Shaping a minibinder for an acyl-CoA hydrolase

A protein surface that mixes hydrophobic side chains with polar groups and exposed backbone poses a chemical problem: a binder must cover the greasy parts while making up for the water it strips from the polar ones. Here that surface belongs to an acyl-CoA hydrolase from Ligilactobacillus saerimneri, and the binder is a helical miniprotein of 63 residues.

The target sequence is: MSQSFTCHDTRITSSYRLLASDLNEHNTVYGGHLLSILDGVASLSASRIAPSQMVTAAVDHYDFIHPFTLNDMLTITTYVSGVGTRSLEVFAKLTGERLDTHKHFLGGTAFLTFVLLDQAATLPAVVPQTTEERAICAGYFDRKQKQQAYRENLPWSTLEI

The starting binder is: DEIKRKVRAAIEELLDFMEKNSPVPKEDVEFFREQLESFKKIGLEDYVGFLNRLKNYFEDKLQ

A model of the two together, with the target as the first chain:
């Protein structure tokens, strides 16, 4: 079994035809539906390097840049963008093609965190190769630090359940 | 904190050595160096995990 991987080794690409049932009252795709697809596709990227079961710990960020509508093809590309001791980050980009004009656009980007369930397991290295991958991976520790600061400012133990 | 500084220094020396003395791509070494430089307020466990990932990387590339 390999002990290191490239971002490309973890890349998953899935394309979808959008249906009327996928749209809200504004004729754009439901955000929750997009998140469901994102979690599924991103988990496959994590599975490419996972030594044991990982689970989604967070959807750390999602930028809705351009909505998807009927007559769009949605393409989701995911790859591992950072690896910590017991967690990894997956970057997702959602691109679209307008089927009537064939114009391409960026619909959104996201980062998701997956964590190992097994306390004894460790994660391999993941190394970028392309210009995009290097830029995305370079920001990993800054993004992780911001997430830690967010969690410190919202102490969950103080929430009423 | 003395242990963290020594571990960081050892990692820096390893990266410098491997860049000069091994066939691994220089872009990969620079990637790891950039990651190490971005370490800020993290614990010793994170440095040990980083070192383990470096070990795995070099074992794969140097076989």
């Amino acid at each position: 079994m390999s002990q290191s991987f490239t971002c490309h080794d973890t890349r998953i690409t899935s394309s979808y035809r959008l249906l009327a049932s996928d749209l809200n009252e504004h004729n754009t795709v439901y955000g929750g539906h997009l998140l469901s697809i994102l979690d599924g596709v991103a988990s496959l990227s994590a599975s490419r390097i996972a030594p044991s079961q990982m689970v989604t710990a967070a959807v750390d960020h999602y930028d809705f840049i351009h909505p998807f509508t009927l007559n769009d093809m949605l393409t989701i590309t995911t790859y591992v963008s950072g690896v910590g001791t017991r967690s990894l980050e997956v970057f997702a980009k959602l691109t679209g093609e307008r089927l009537d004009t064939h114009k391409h656009f960026l619909g959104g980007t996201a980062f998701l965190t997956f964590v190992l369930l097994d306390q004894a397991a460790t994660l391999p290295a993941v190394v970028p190769q392309t210009t995009e991958e290097r830029a995305i991976c370079a920001g990993y520790f800054d993004r992780k630090q911001k997430q830690q600061a967010y969690r410190e400012n919202l102490p969950w133990s103080t929430l009423e359940i | 904190d003395e242990i963290k500084r020594k571990v960081r220094a050892a990692i820096e020396e390893l990266l410098d050595f491997m860049e000069k003395n091994s066939p691994v791509p220089k872009e990969d070494v620079e990637f790891f160096r950039e990651q190490l430089e971005s370490f800020k307020k993290i614990g010793l466990e994170d440095y040990v995990g980083f070192l383990n990932r470096l070990k795995n990387y070099f074992e794969d590339k140097l076989q």

All structures and binding effects described here are predicted by computation, not measured. Each candidate makes one or more replacements in the incumbent, the best binder so far, and is compared with it.

Might D60E, in the binder's third helix, be expected to weaken binding? The starting design cannot be placed reliably on the target, so its Asp60 has no assignable contacts. Yes, poorer binding is expected. Glutamate keeps the charge and adds a methylene group, but this candidate's placement is also uncertain, leaving the decline unexplained.

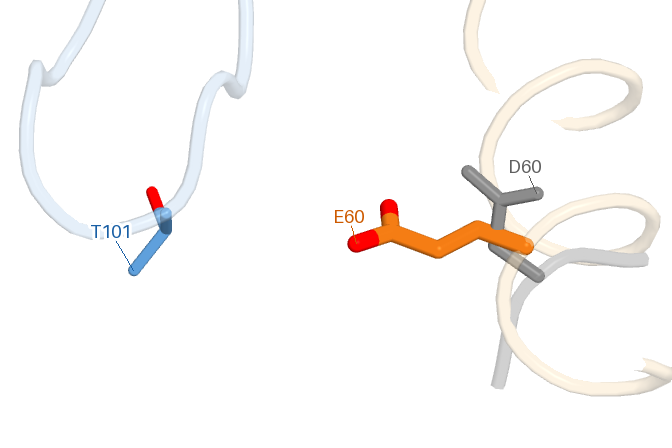
D60E is shown with the old binder laid onto the new pose, the old side chain in gray, the new one in orange and target Thr101 in blue. Each close-up shows one of several predicted models, with close polar atoms joined by dashes; only those that persist from model to model count as bonds in the text.

How does a candidate with S38G and F39M compare with the incumbent in affinity? Binder Ser38, in the second helix, and Phe39, in the following loop, likewise have no reliable contacts. The candidate is predicted to outperform the starting design by a wide margin, and both replacements are kept. The binder now takes a definite position, with Met39 resting against target Phe141 and Gly38 grazing it. Flexible methionine may fit that ring better, or glycine may allow a closer approach; their contributions cannot be separated.

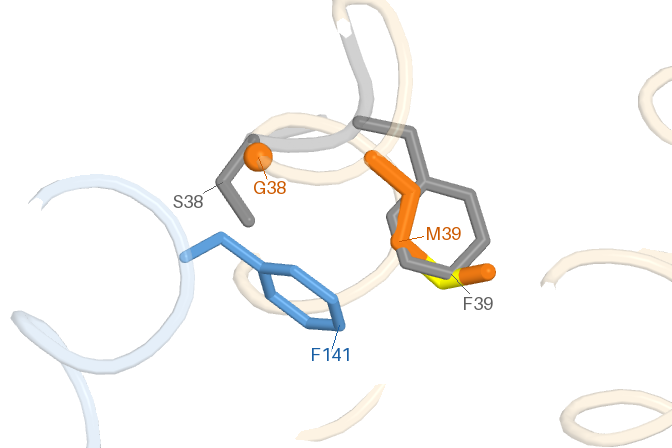
S38G and F39M are shown with target Phe141.

Would you expect Y57F to destabilise the complex, given that binder Tyr57, in the third helix, lies against target Ser4 and Val127? No, the complex is predicted to be stabilised, and this candidate becomes the incumbent. Phe57 keeps both contacts and adds target Ala125, while binder Asp60 comes against target Ser4. Removing the hydroxyl probably lets the ring settle among nonpolar side chains without burying a polar group.

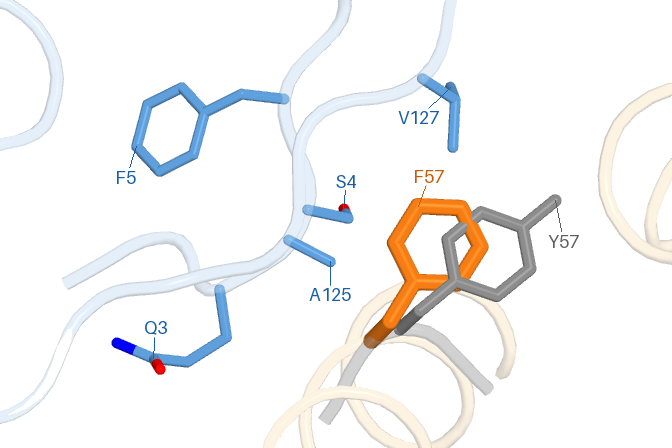
Y57F is shown with target Gln3, Ser4, Phe5, Ala125 and Val127.

Might F58A weaken binding by removing the neighbouring ring, binder Phe58, which has no lasting contact with the target? No; predicted binding is similar, and the incumbent stays. Ala58 also makes no consistent contact, though binder Asp60 now touches target Ser2. The ring at position 58 appears to add little to the interface.

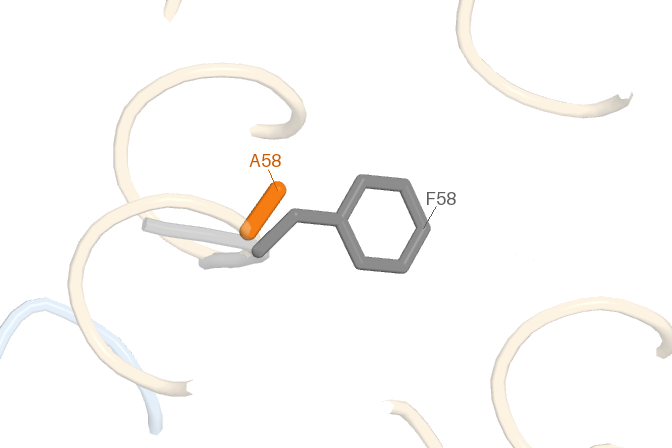
F58A is shown with no target residue near enough to draw.

How does the pair Q35W and D46N compare with the incumbent? Binder Gln35, in the second helix, leans on target Phe141, and binder Asp46, in the third, hydrogen-bonds to target Thr85. The candidate falls far short in predicted affinity and is set aside. It no longer has a dependable position on the target. Tryptophan may be too bulky for the space glutamine occupies, or asparagine may be a poorer hydrogen-bond partner; this comparison alone cannot tell.

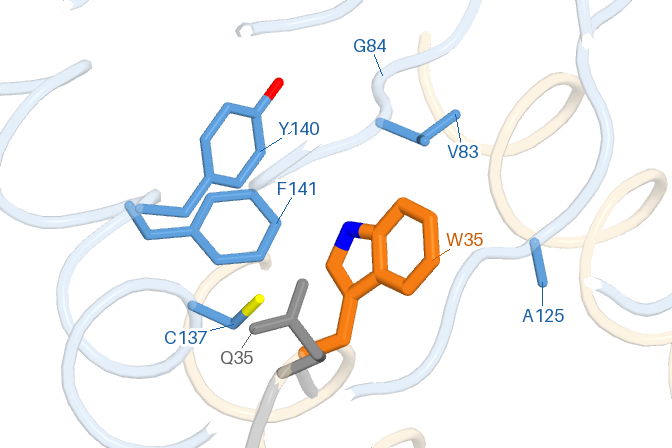
Q35W is shown on the earlier design's pose, with target Val83, Gly84, Ala125, Cys137, Tyr140 and Phe141.

Would you expect I3G to destabilise the complex, when binder Ile3, in the first helix, makes no persistent target contact? No, the computed complex is more stable, and I3G is carried forward. Gly3 has no regular partner either, and a backbone hydrogen bond from binder Gly38 to target Gln145 disappears. The contacts do not explain the gain, and glycine usually makes a helix less stable.

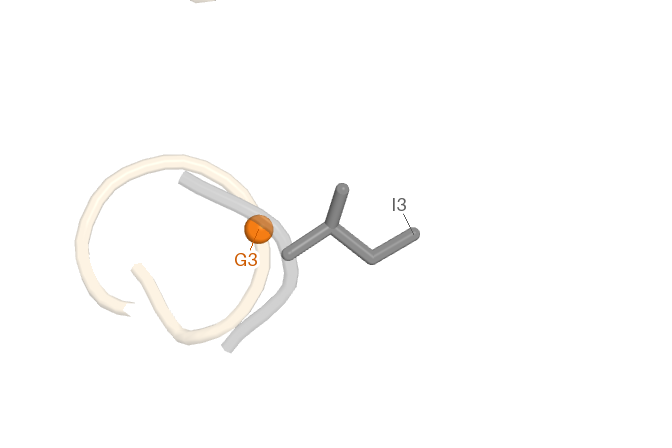
I3G is shown with no target residue within drawing range.

Might F31I be expected to bind more poorly? Binder Phe31, in the second helix, nestles against target Val127, Pro128 and Cys137. Yes, much poorer binding is expected, so Phe31 stays. With isoleucine, the binder cannot be positioned with confidence. Hydrophobicity alone seems insufficient: a shorter, branched side chain probably cannot span these three residues as the flat ring does.

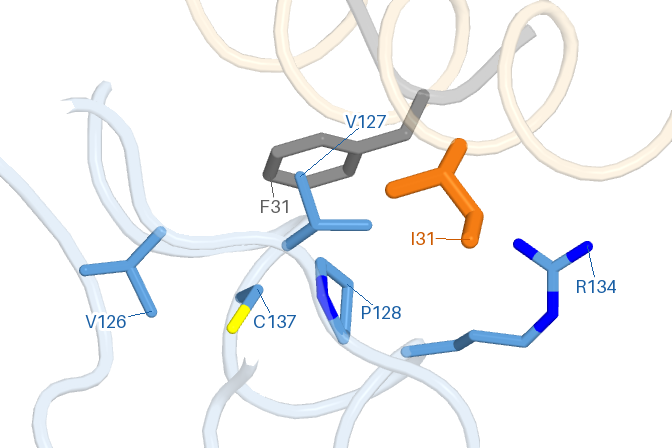
F31I is shown with target Val126, Val127, Pro128, Arg134 and Cys137.

Where does D28H stand against the incumbent, whose Asp28, in the second helix, touches target Val127? Its predicted affinity falls short, and aspartate is retained. His28 still touches Val127, and binder Lys61 gains a contact with target Ser4, so the contacts offer no clear cause. Aspartate often stabilises the beginning of a helix, which may be its advantage here.

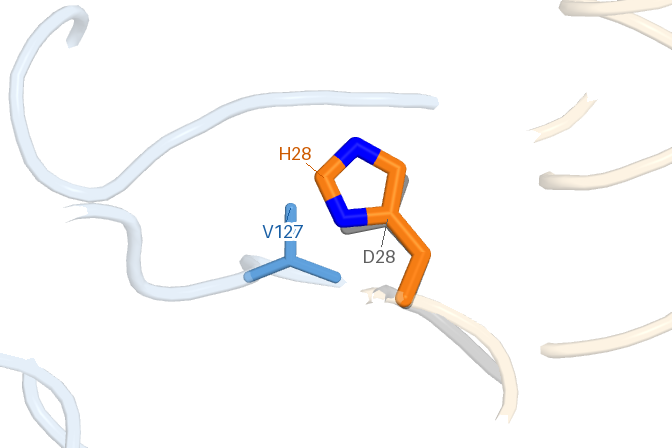
D28H is shown with target Val127.

Would E27L destabilise the complex? Binder Glu27 sits in the second helix without a regular target partner. No, predicted stability stays about the same, and the incumbent is unchanged. Leu27 finds no partner either. Binder Ile42 and Leu44 gain contacts with target Gln145 and Phe141 respectively, while binder Arg53 loses one with target Ala125. Leucine presumably offers little where it has no target surface to cover.

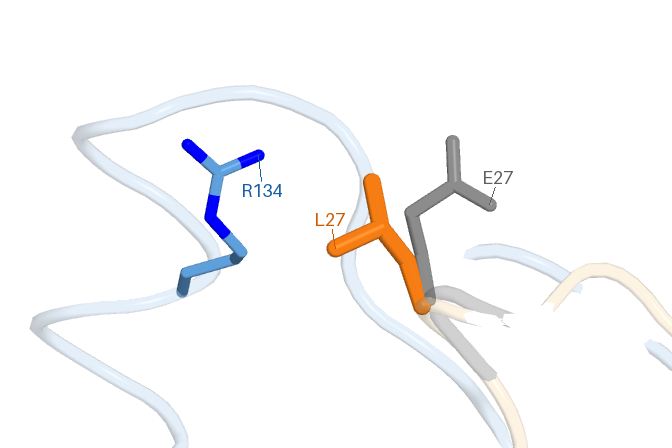
E27L is shown with target Arg134.

Might N56H weaken binding, given that binder Asn56, in the third helix, rests on target Gln3? No; binding is expected to be similar, and Asn56 remains. Histidine keeps the same contact, suggesting that another polar side chain of moderate size can do the job.

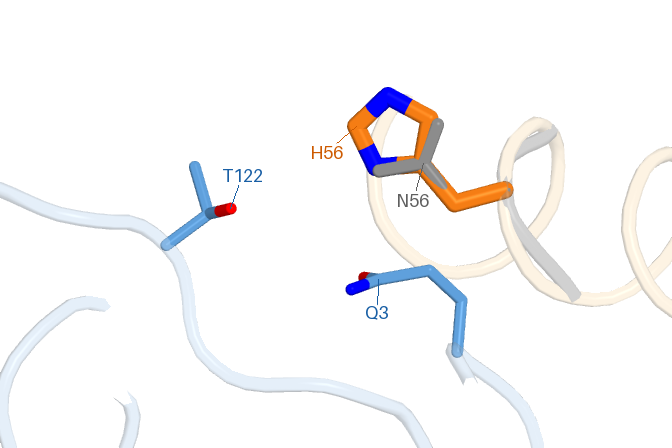
N56H is shown with target Gln3 and Thr122.

How does R53M compare with the incumbent? Binder Arg53, in the third helix, hydrogen-bonds to the backbone of target Val83 and Gly84, and lies against both as well as Leu123, Pro124 and Ala125. The candidate falls far short in modelled affinity and is dropped. Met53 retains only the Ala125 contact. Binder Asp60 also loses its packing and backbone hydrogen bond with target Ser4, and a new salt bridge from binder Asp46 to target Lys144 does not compensate. Methionine cannot donate hydrogen bonds to backbone carbonyls as arginine does, so the replacement probably removes an anchor.

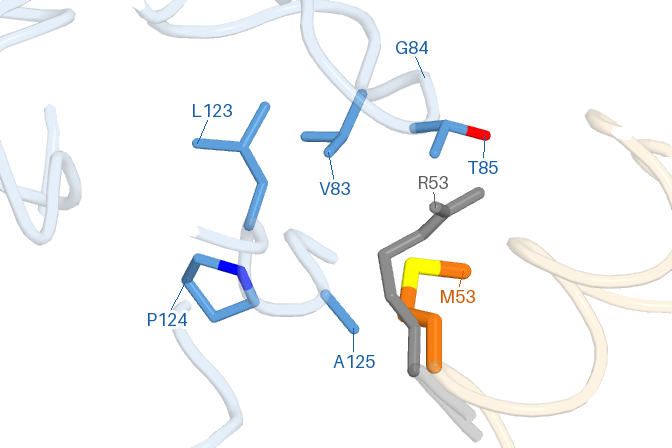
R53M is shown with target Val83, Gly84, Thr85, Leu123, Pro124 and Ala125.

Would you expect G38T with N56D to destabilise the complex? Binder Gly38 brushes target Phe141 and Gln145, while binder Asn56 meets target Gln3. Yes, a large destabilisation is predicted, and neither is kept. Thr38 lightly touches target Phe141 and Asp142, and Asp56 stays on Gln3. Binder Ile42 and Leu44 reach target Gln145 and Lys144 respectively, but binder Asp60 loses its hydrogen bond to the backbone of target Ser4. Added bulk at 38 may shift the binder, or a negative charge at 56 may repel Asp60 a turn away.

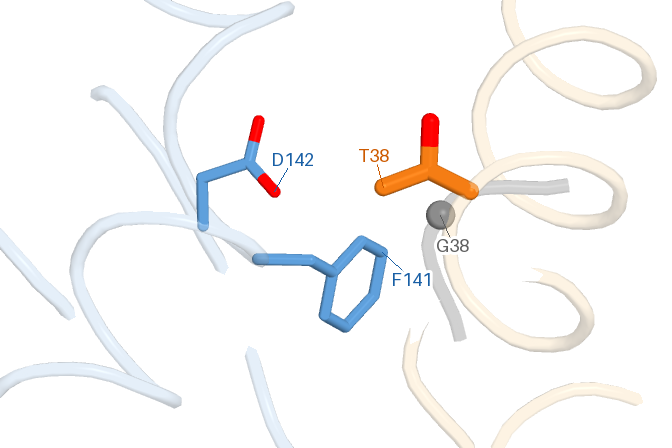
G38T is shown with target Phe141 and Asp142.

Might F31L with F57W bind more poorly? Binder Phe31 covers target Val127, Pro128 and Cys137, and binder Phe57 covers target Ser4, Ala125 and Val127. Yes, far poorer binding is expected, and both phenylalanines stay. The candidate has no trustworthy binding arrangement. Leucine may fit poorly at 31, as isoleucine seems to, and tryptophan may crowd 57, but neither replacement is tested alone.

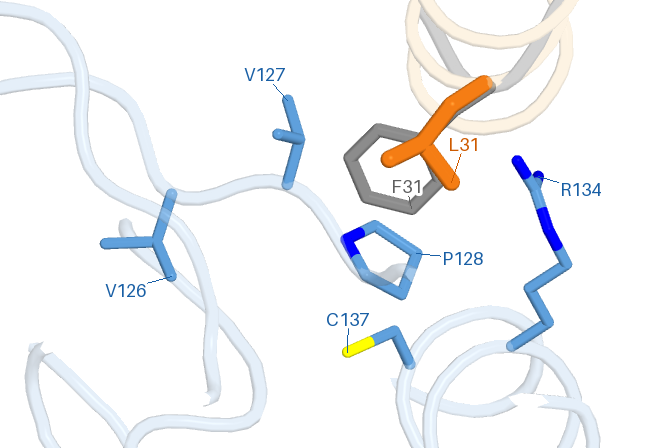
F31L is shown on the earlier design's pose, with target Val126, Val127, Pro128, Arg134 and Cys137.

How does E27A with D46N compare with the incumbent, whose Glu27 has no lasting contact and whose Asp46 hydrogen-bonds to target Thr85? It matches closely in predicted affinity, so the incumbent stands. Ala27 grazes target Arg134, and Asn46 only skims Thr85. Binder Lys41 gains a salt bridge with target Asp142 and binder Ile42 meets target Gln145, while binder Arg53 leaves target Ala125. The Thr85 hydrogen bond seems dispensable, which makes Q35W the likelier cause of the earlier loss with Q35W and D46N.

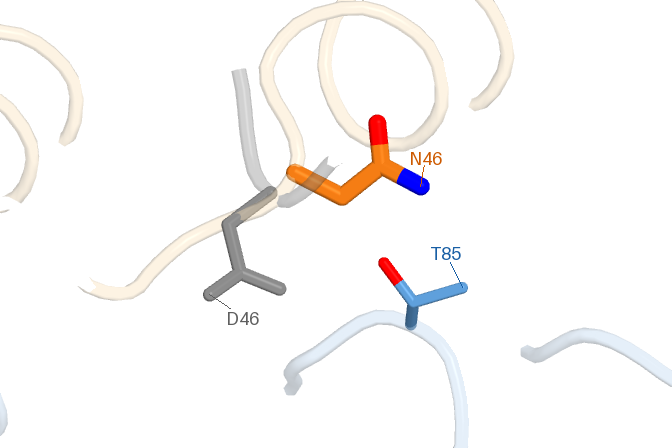
D46N is shown with target Thr85.

Would N56W destabilise the complex by putting a large ring where binder Asn56 touches target Gln3? Yes, the complex is predicted to be less stable, and the replacement is not kept. Trp56 holds Gln3 and adds target Thr122, and binder Lys40 reaches target Gln145. Extra contacts need not help: since histidine is tolerated, tryptophan may be too large or too hydrophobic for this polar spot.

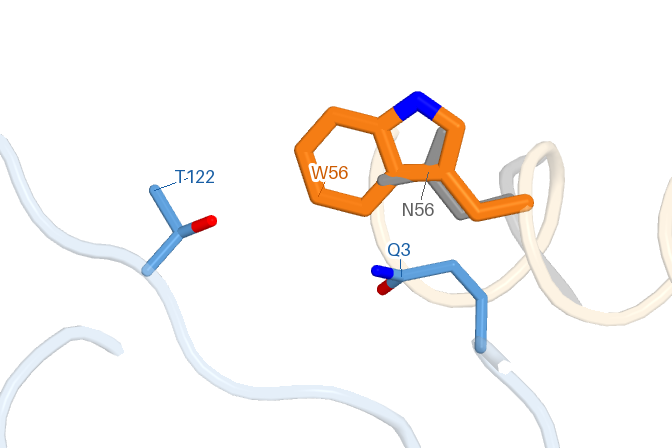
N56W is shown with target Gln3 and Thr122.

Might E27Y weaken binding, when binder Glu27 has no consistent hold on the target? No; computed binding is similar, and the incumbent remains. Tyr27 makes no sustained contact, although binder Ile42 again meets target Gln145. Together with the leucine and alanine candidates, this suggests that position 27 is a tolerant one at the edge of the interface.

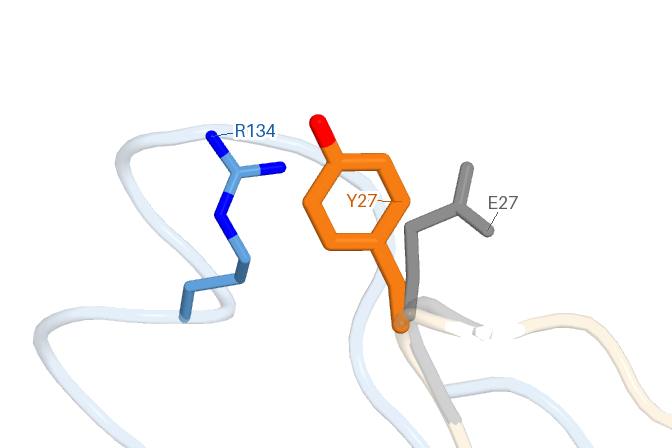
E27Y is shown with target Arg134.

The best design overall carries I3G, S38G, F39M and Y57F. It has a confidently modelled interface and is predicted to bind far better than the start.

Its sequence is: DEGKRKVRAAIEELLDFMEKNSPVPKEDVEFFREQLEGMKKIGLEDYVGFLNRLKNFFEDKLQ

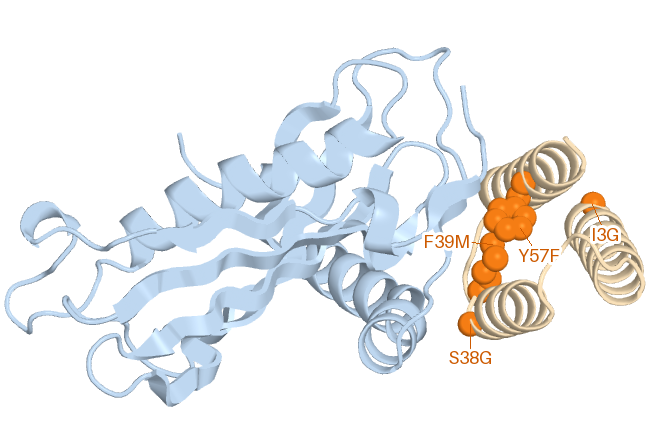
The whole final complex is shown with the target in pale blue, the binder in pale orange and the side chains that differ from the start as orange spheres.

What, then, does this target want from a binder? The predictions favor phenylalanine at binder positions 31 and 57, which join binder Phe32 over the nonpolar patch formed by target Ala125, Val127, Pro128 and Cys137. Around target Phe141, they favor the binder's Gly38 and Met39 as a pair, alongside its Ile42 and Gln35, the latter also hydrogen-bonding to the backbone of target Cys137.

On the polar side, the predictions favor arginine at binder position 53, bonded to the backbone of target Val83 and Gly84. Binder Asp60 hydrogen-bonds along target Ser2 to Ser4, though its advantage over glutamate is seen only in the uncertain starting complex. Aspartate is preferred to histidine at binder position 28, and asparagine or histidine serves at 56. Gly3 is favored for no evident reason, while positions 27, 46 and 58 appear to allow some change.

The predictions argue against isoleucine at binder position 31, methionine at 53, tryptophan at 56 and a tyrosine hydroxyl at 57. Added bulk at 35, 38 or 57, leucine at 31 and a negative charge at 56 also call for caution, although that evidence comes only from paired replacements.